The target is the carrier domain of polyketide synthase PksJ from Bacillus subtilis.

Target sequence: RVREEIQKHLLTCLTEELHVSHDWVEPNANIQSLGVNSIKMMKLIRSIEKNYHIKLTAREIHQYPTIERLASYLSEHE

Starting minibinder sequence: SALEVRRKYQDKLIERLKKAKNPDEILRAFKETFLEMKKEIKDFPKKEKLELYEELLYLLAYGFEDEEIKREKVKELAKFIRENQ

Modelled complex:
Amino acid sequence: RVREEIQKHLLTCLTEELHVSHDWVEPNANIQSLGVNSIKMMKLIRSIEKNYHIKLTAREIHQYPTIERLASYLSEHE
Amino acid sequence: SALEVRRKYQDKLIERLKKAKNPDEILRAFKETFLEMKKEIKDFPKKEKLELYEELLYLLAYGFEDEEIKREKVKELAKFIRENQ
Repeated sequence: RVREEIQKHLLTCLTEELHVSHDWVEPNANIQSLGVNSIKMMKLIRSIEKNYHIKLTAREIHQYPTIERLASYLSEHE
Repeated sequence: SALEVRRKYQDKLIERLKKAKNPDEILRAFKETFLEMKKEIKDFPKKEKLELYEELLYLLAYGFEDEEIKREKVKELAKFIRENQ
């Protein structure tokens, strides 16, 4: 489904664009705990905005801070 | 536009954060960026200003690796914003 596709896409973005380790990327893990700092978080936000043609704020990431929750949020607002 | 301003100052913050070597320099990077943005948005509605300040603060919080330091410094910056807006 759309949520599962978004979840996979976010995982790929984290691992391939932002160089987060695959061994530690669980859908329910907090994104910051995966080593995503301010620079990588900005890149993640911009990548999501570009790929999904939406506006995304850092506050929204704070409110939905795991890959699983963020993907659910994005699927509801696409 | 508010989106253009948000992106402009998020970029400025990130460039300064790339140079910051310790928590105090991270705080300085935020405070400098905040004061510059404040001048540009002085005619914006209060709600939009608060949203822009909040976006900088949320983004900055990801720059602290230690949770105790993060909590302390974000609290300090929230006070700074309140006193300088």

All structures and binding outcomes described here are computed predictions, and none comes from an experiment.

## Round 1: D11T/K18I

The predicted effect of D11T/K18I on affinity is strongly detrimental. In helix 1 of the starting binder, D11 forms a salt bridge with target R46, and K18 rests against target I39. The variant cannot be placed reliably on the target, so its contacts are unknown. Losing the charge pair is a plausible cause, but the two substitutions are not tested separately. Neither is kept.

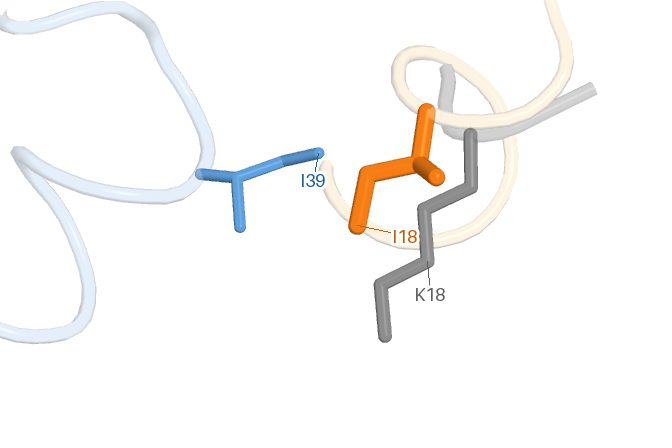
K18I near target I39, with the variant laid onto the earlier design's pose, the old side chain in gray, the new one in orange and the target residue in blue. Here and below, any dashes link polar atoms that lie close in one sampled model; a bond that most other predictions lack is treated as absent in the text.

## Round 2: L3I

The L3I variant will presumably bind on par with the starting design. Near the beginning of binder helix 1, leucine and isoleucine both lie against target K55. The two isomers offer similar nonpolar surface to the hydrocarbon part of a lysine, which may be why the position of the branch matters little. L3 stays.

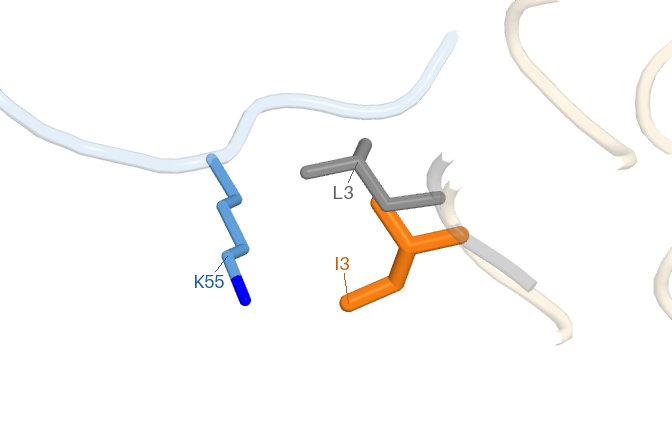
L3I beside target K55.

## Round 3: E55K

E55K, when placed in the starting design, shifts predicted binding sharply for the worse. E55, in binder helix 3, sits against target T57 and A58 and hydrogen-bonds to the backbone of target A58 and R59. Backbone NH groups at the start of a helix are good partners for a carboxylate. Lysine cannot accept their hydrogen bonds and brings positive charge near R59, which probably explains why no dependable complex emerges. E55 is retained.

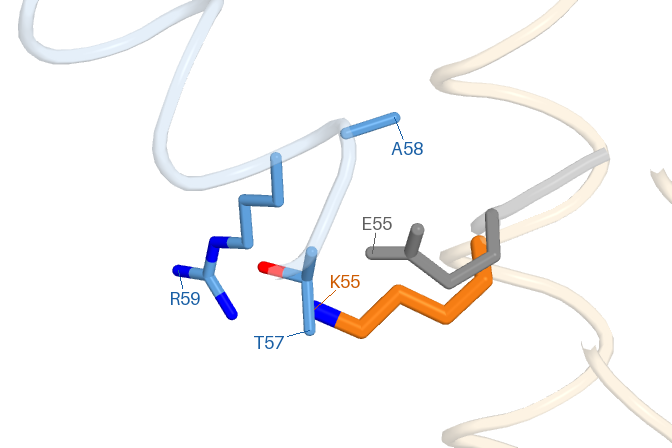
E55K laid onto the earlier design's pose, with target T57, A58 and R59.

## Round 4: F64L

For the binder carrying F64L, association is predicted to be heavily disfavored relative to the starting design. F64 lies in a binder loop and only grazes target Q32, yet the leucine variant has no well-defined binding mode. So marginal a contact does not explain the loss, although the ring may support the binder's own fold. The substitution is dropped.

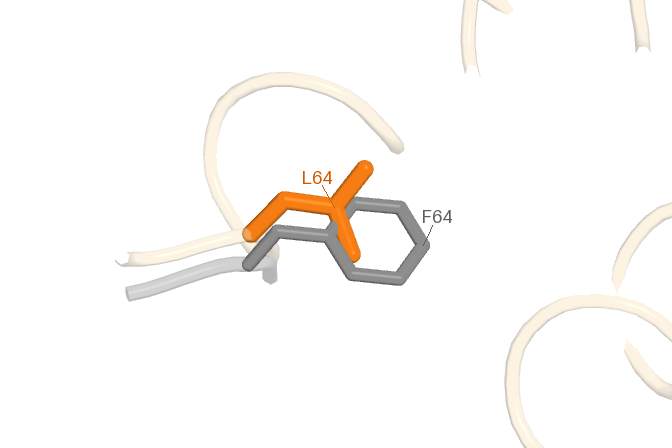
F64L, with no target residue close enough to be drawn.

## Round 5: D11G/L17N

Following D11G/L17N, modelled binding is greatly reduced. In binder helix 1, D11 pairs with target R46 and L17 brushes target S38, whereas the variant's placement is too uncertain to assign contacts. Glycine removes the salt bridge and tends to loosen a helix, while asparagine puts a polar group where a nonpolar one was. Either could be responsible, and the starting design stands.

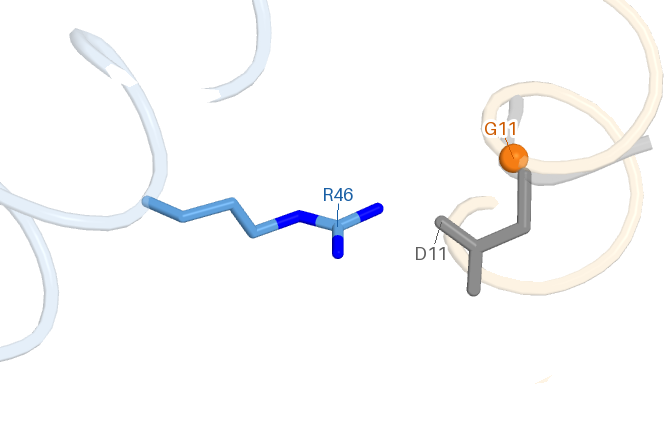
D11G laid onto the earlier design's pose, with target R46.

## Round 6: R7Y/L59I

For R7Y/L59I, predicted binding is higher. In binder helix 1, R7 forms a salt bridge with target E49 but also presses its positive charge close to target R46. Y7 lies against both residues and hydrogen-bonds to each, with the bond to R46 involving backbone. A neutral ring plausibly keeps the packing while relieving the repulsion. In binder helix 3, L59 touches target S38 and M42 and has a backbone hydrogen bond to S38; I59 keeps only the M42 contact.

The binder also shifts on the target. Its Q10 gains a hydrogen bond to target R46, and its E51 a salt bridge with target K55. Meanwhile binder I14 leaves target S38, binder K18 leaves target I39, and binder E55 loses its bond to the backbone of target R59. Neither substitution can be credited alone, and both pass into the best design so far.

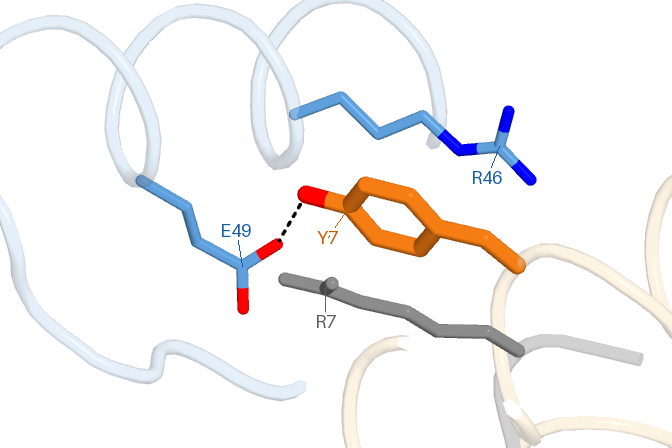
R7Y with target R46 and E49.

## Round 7: K70R

The expected effect of K70R on affinity is detrimental. At this stage K70, in binder helix 4, has no stable contact with the target, and arginine only just reaches target Q32. Binder Y58 gains contact with target R59, and binder Y62 with target Q32 and M41. These additions do not account for the decline, and K70 stays.

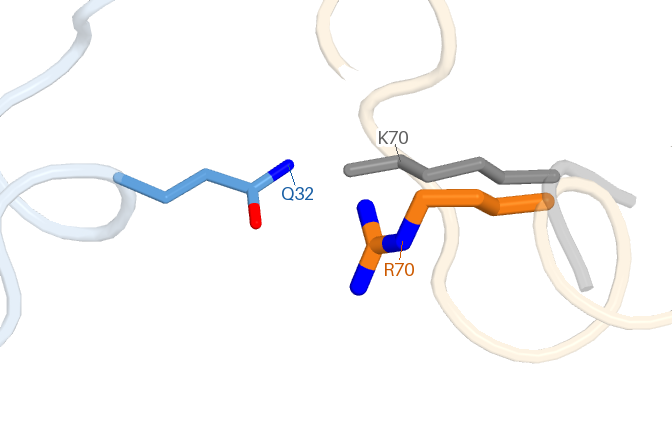
K70R near target Q32, with the old binder laid onto the new pose.

## Round 8: E72R

The E72R variant will presumably bind about as well as the best design so far. Neither side chain at this position in binder helix 4 engages the target, which is consistent with its tolerance of a full charge reversal. The substitution is not carried forward.

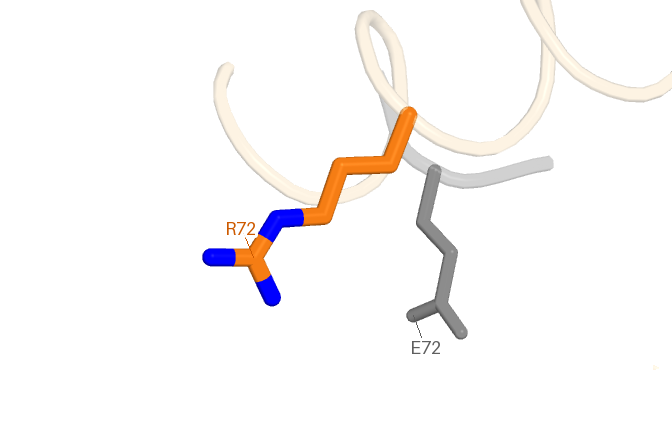
E72R, with no target residue near enough to show.

## Round 9: I14V/E51K

I14V/E51K, when placed in the best design so far, shifts computed binding unfavorably. In binder helix 1, the smaller V14 still meets target I39 and M42. In binder helix 3, K51 gives up both the salt bridge from E51 to target K55 and the contact with target T57.

New packing appears elsewhere, with binder K18, Y58 and I59 meeting target I39, R59 and A58 respectively, but it apparently does not compensate. The broken charge pair and thinner nonpolar cover at position 14 may both contribute. Both substitutions are discarded.

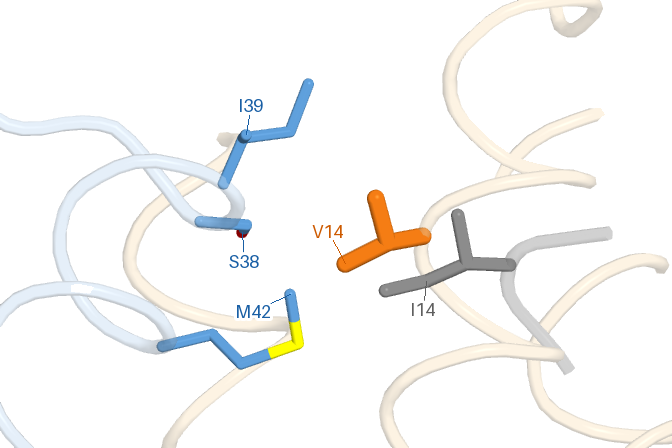
I14V with target S38, I39 and M42.

## Round 10: K47E

For the binder carrying K47E, association is predicted to be favored over the best design so far. Position 47 in binder helix 3 has no persistent target contact before or after, so direct interactions do not explain the gain. One possibility is longer-range attraction to a target face that carries R46, K55 and R59. K47E joins R7Y/L59I.

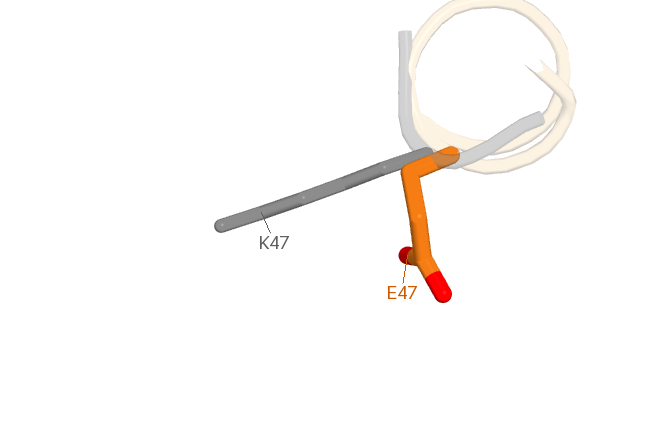
K47E, with no target residue within drawing range.

## Round 11: Q10T/I14V

Following Q10T/I14V, predicted binding is reduced. Both substitutions shorten side chains on binder helix 1. T10 preserves the hydrogen bond to target R46 but loses the contact Q10 makes with target M42, while V14 still touches target I39 and M42. Binder Y58 gains a backbone hydrogen bond to target S38.

Looser packing around the methionine is a reasonable interpretation. I14V has now appeared in two unfavorable pairs, though never alone. This pair is not kept.

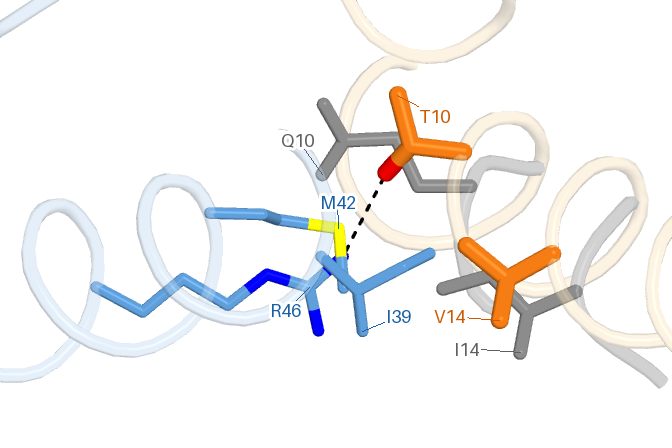
Q10T/I14V with target I39, M42 and R46.

## Round 12: K31R

For K31R, modelled binding is lower. The substitution conserves charge in binder helix 2, where neither residue holds a contact with the target. Even so, binder Y58 loses its packing against target S38 and M41, and binder Y62 loses a backbone hydrogen bond to S38. This suggests an indirect effect passed through the binder's helices. K31 is retained.

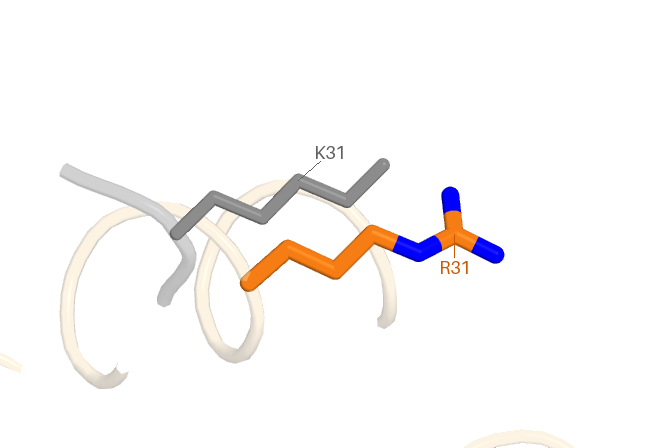
K31R, with no target residue close enough to appear.

## Round 13: L56F

The predicted effect of L56F on affinity is beneficial. Neither leucine nor phenylalanine at this site in binder helix 3 makes lasting contact with the target, but the binder settles into a different position. On its helix 1, Y7 now reaches target K50, L13 meets target M42, and I14 meets target K43.

In exchange, binder Q10 loses its hydrogen bond to target R46, and binder E51 and Y58 move off target T57 and S38 respectively. The larger ring may adjust the binder's internal packing so that helix 1 fits the target more closely. L56F becomes part of the best design so far.

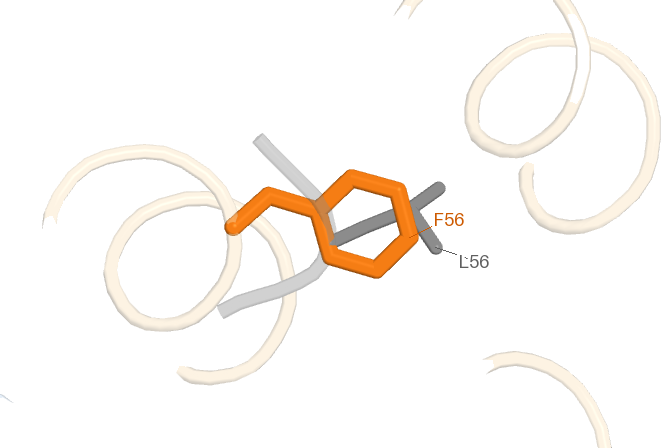
L56F, with no target residue near enough to be drawn.

## Round 14: K70R

The K70R variant, made in this new background, will presumably bind on par with the best design so far. Binder K70 now hydrogen-bonds to target Q32, whereas arginine only skims it, so the bond appears dispensable. The same substitution is unfavorable in round 7, a reminder that an outcome can depend on the surrounding design. K70 stays.

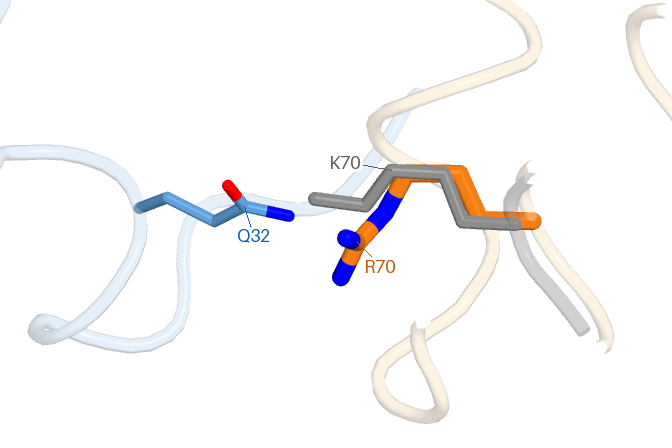
K70R beside target Q32.

## Round 15: E65K

E65K, when placed in the best design so far, leaves predicted binding where it is. Neither residue at this binder loop position has a steady partner on the target. Although it adjoins the sensitive F64, its charge seems to matter little. The substitution is not adopted.

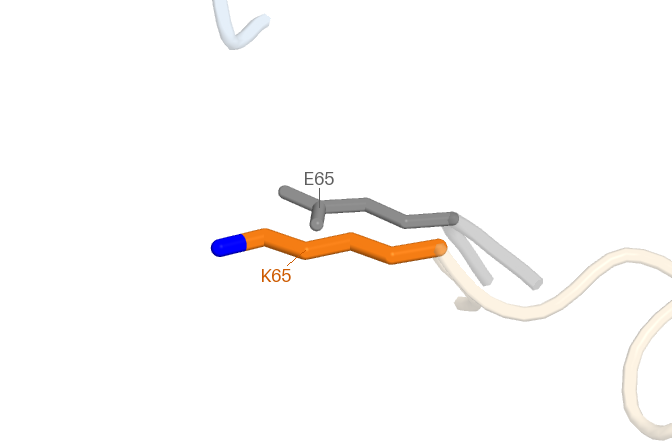
E65K, with no target residue close enough to show.

## Round 16: K70H

For the binder carrying K70H, computed association is disfavored relative to the best design so far. Histidine loses the hydrogen bond to target Q32 and finds no other partner, although binder Y62 gains a backbone-to-backbone bond with target S38. Arginine also gives up the Q32 bond in round 14 without penalty, so that loss alone is an incomplete explanation. A long, positive side chain may suit this background better than a short, mostly neutral ring. K70 is retained.

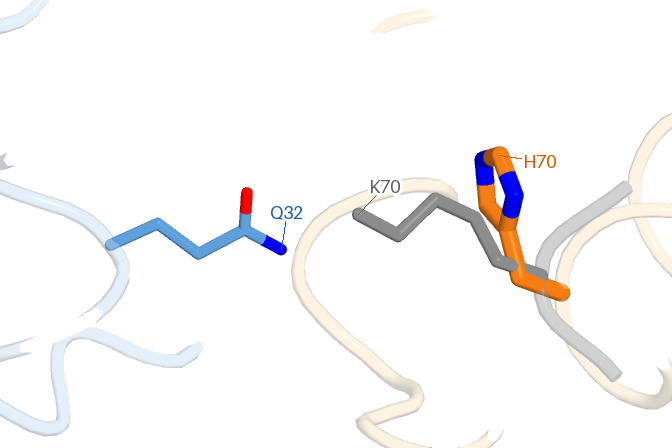
K70H with target Q32.

## Round 17: K46E/K70R

Following K46E/K70R, expected binding is essentially unaltered. Position 46 in binder helix 3 stays clear of the target, and R70 again trades the hydrogen bond to target Q32 for a glancing touch. The contrast with neighboring K47E suggests that added negative charge does not help everywhere. Neither substitution is kept.

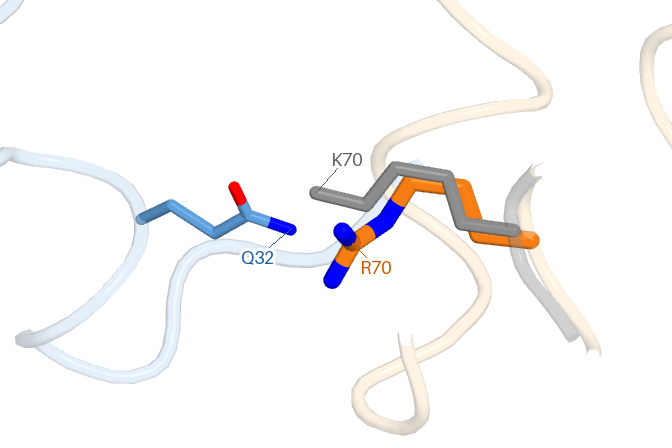
K70R next to target Q32.

## Round 18: L17I

For L17I, predicted binding is steady. L17, in binder helix 1, now rests on target I39, and isoleucine does the same. This nonpolar contact appears to accept either shape, and L17 remains.

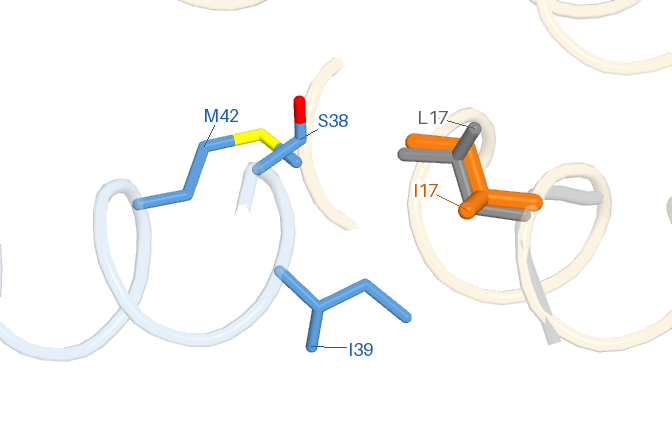
L17I with target S38, I39 and M42.

## Round 19: A2P/A29V

No appreciable effect on affinity is expected from A2P/A29V. The sites, in binder helices 1 and 2 respectively, lack stable target contacts before and after. Proline is often tolerated at the very start of a helix, which may apply here. Binder Y7 loses its packing against target K50 at no evident net cost. The pair is not carried forward.

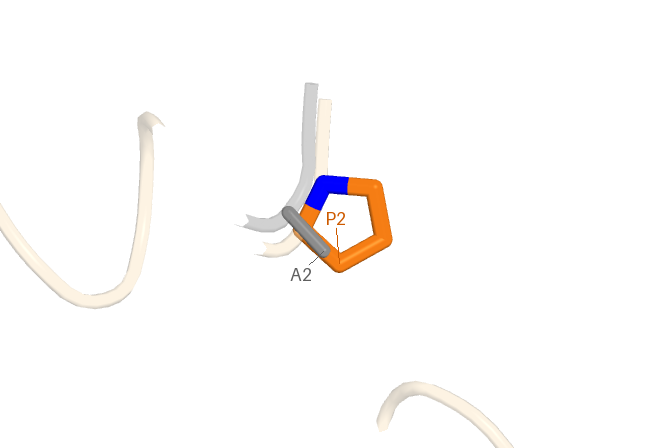
A2P, with no target residue near enough to appear.

## The final design

The best design overall carries R7Y/K47E/L56F/L59I. It is predicted to bind far better than the starting design, and its interface is modelled with confidence.

Final sequence: SALEVRYKYQDKLIERLKKAKNPDEILRAFKETFLEMKKEIKDFPKEEKLELYEEFLYILAYGFEDEEIKREKVKELAKFIRENQ

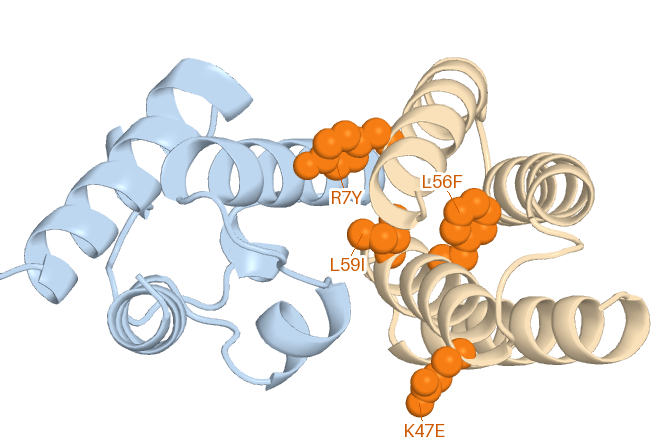
The whole final complex, with the target in pale blue, the binder in pale orange and the side chains that differ from the start as orange spheres.

## What the target asks of a binder

The predictions favor nonpolar cover over target I39, M41 and M42, supplied by binder L13, I14, L17 and I59, with Q10 alongside. Aromatic residues extend this surface: binder Y58 lies on target A58, R59 and H62, and binder Y62 on target Q32, N37 and M41. At binder position 7, beside target R46 and E49, the favored design has a neutral, hydrogen-bonding tyrosine, introduced together with I59.

Around this center, the predictions favor complementary charges. Binder D11, E51 and E54 pair with target R46, K55 and R59 respectively, and binder R6 with target E49. Binder E55 accepts a hydrogen bond from the backbone of target A58, while binder K70 bonds to target Q32 and is bettered by neither arginine nor histidine. Binder E47 and F56 improve predicted binding without steady contact of their own.

Among binder substitutions, the predictions argue most clearly against E55K and F64L, and also against K31R and K70H. Replacing D11, reversing the charge of E51, and shortening Q10 or I14 also look unfavorable, although that evidence comes only from paired substitutions.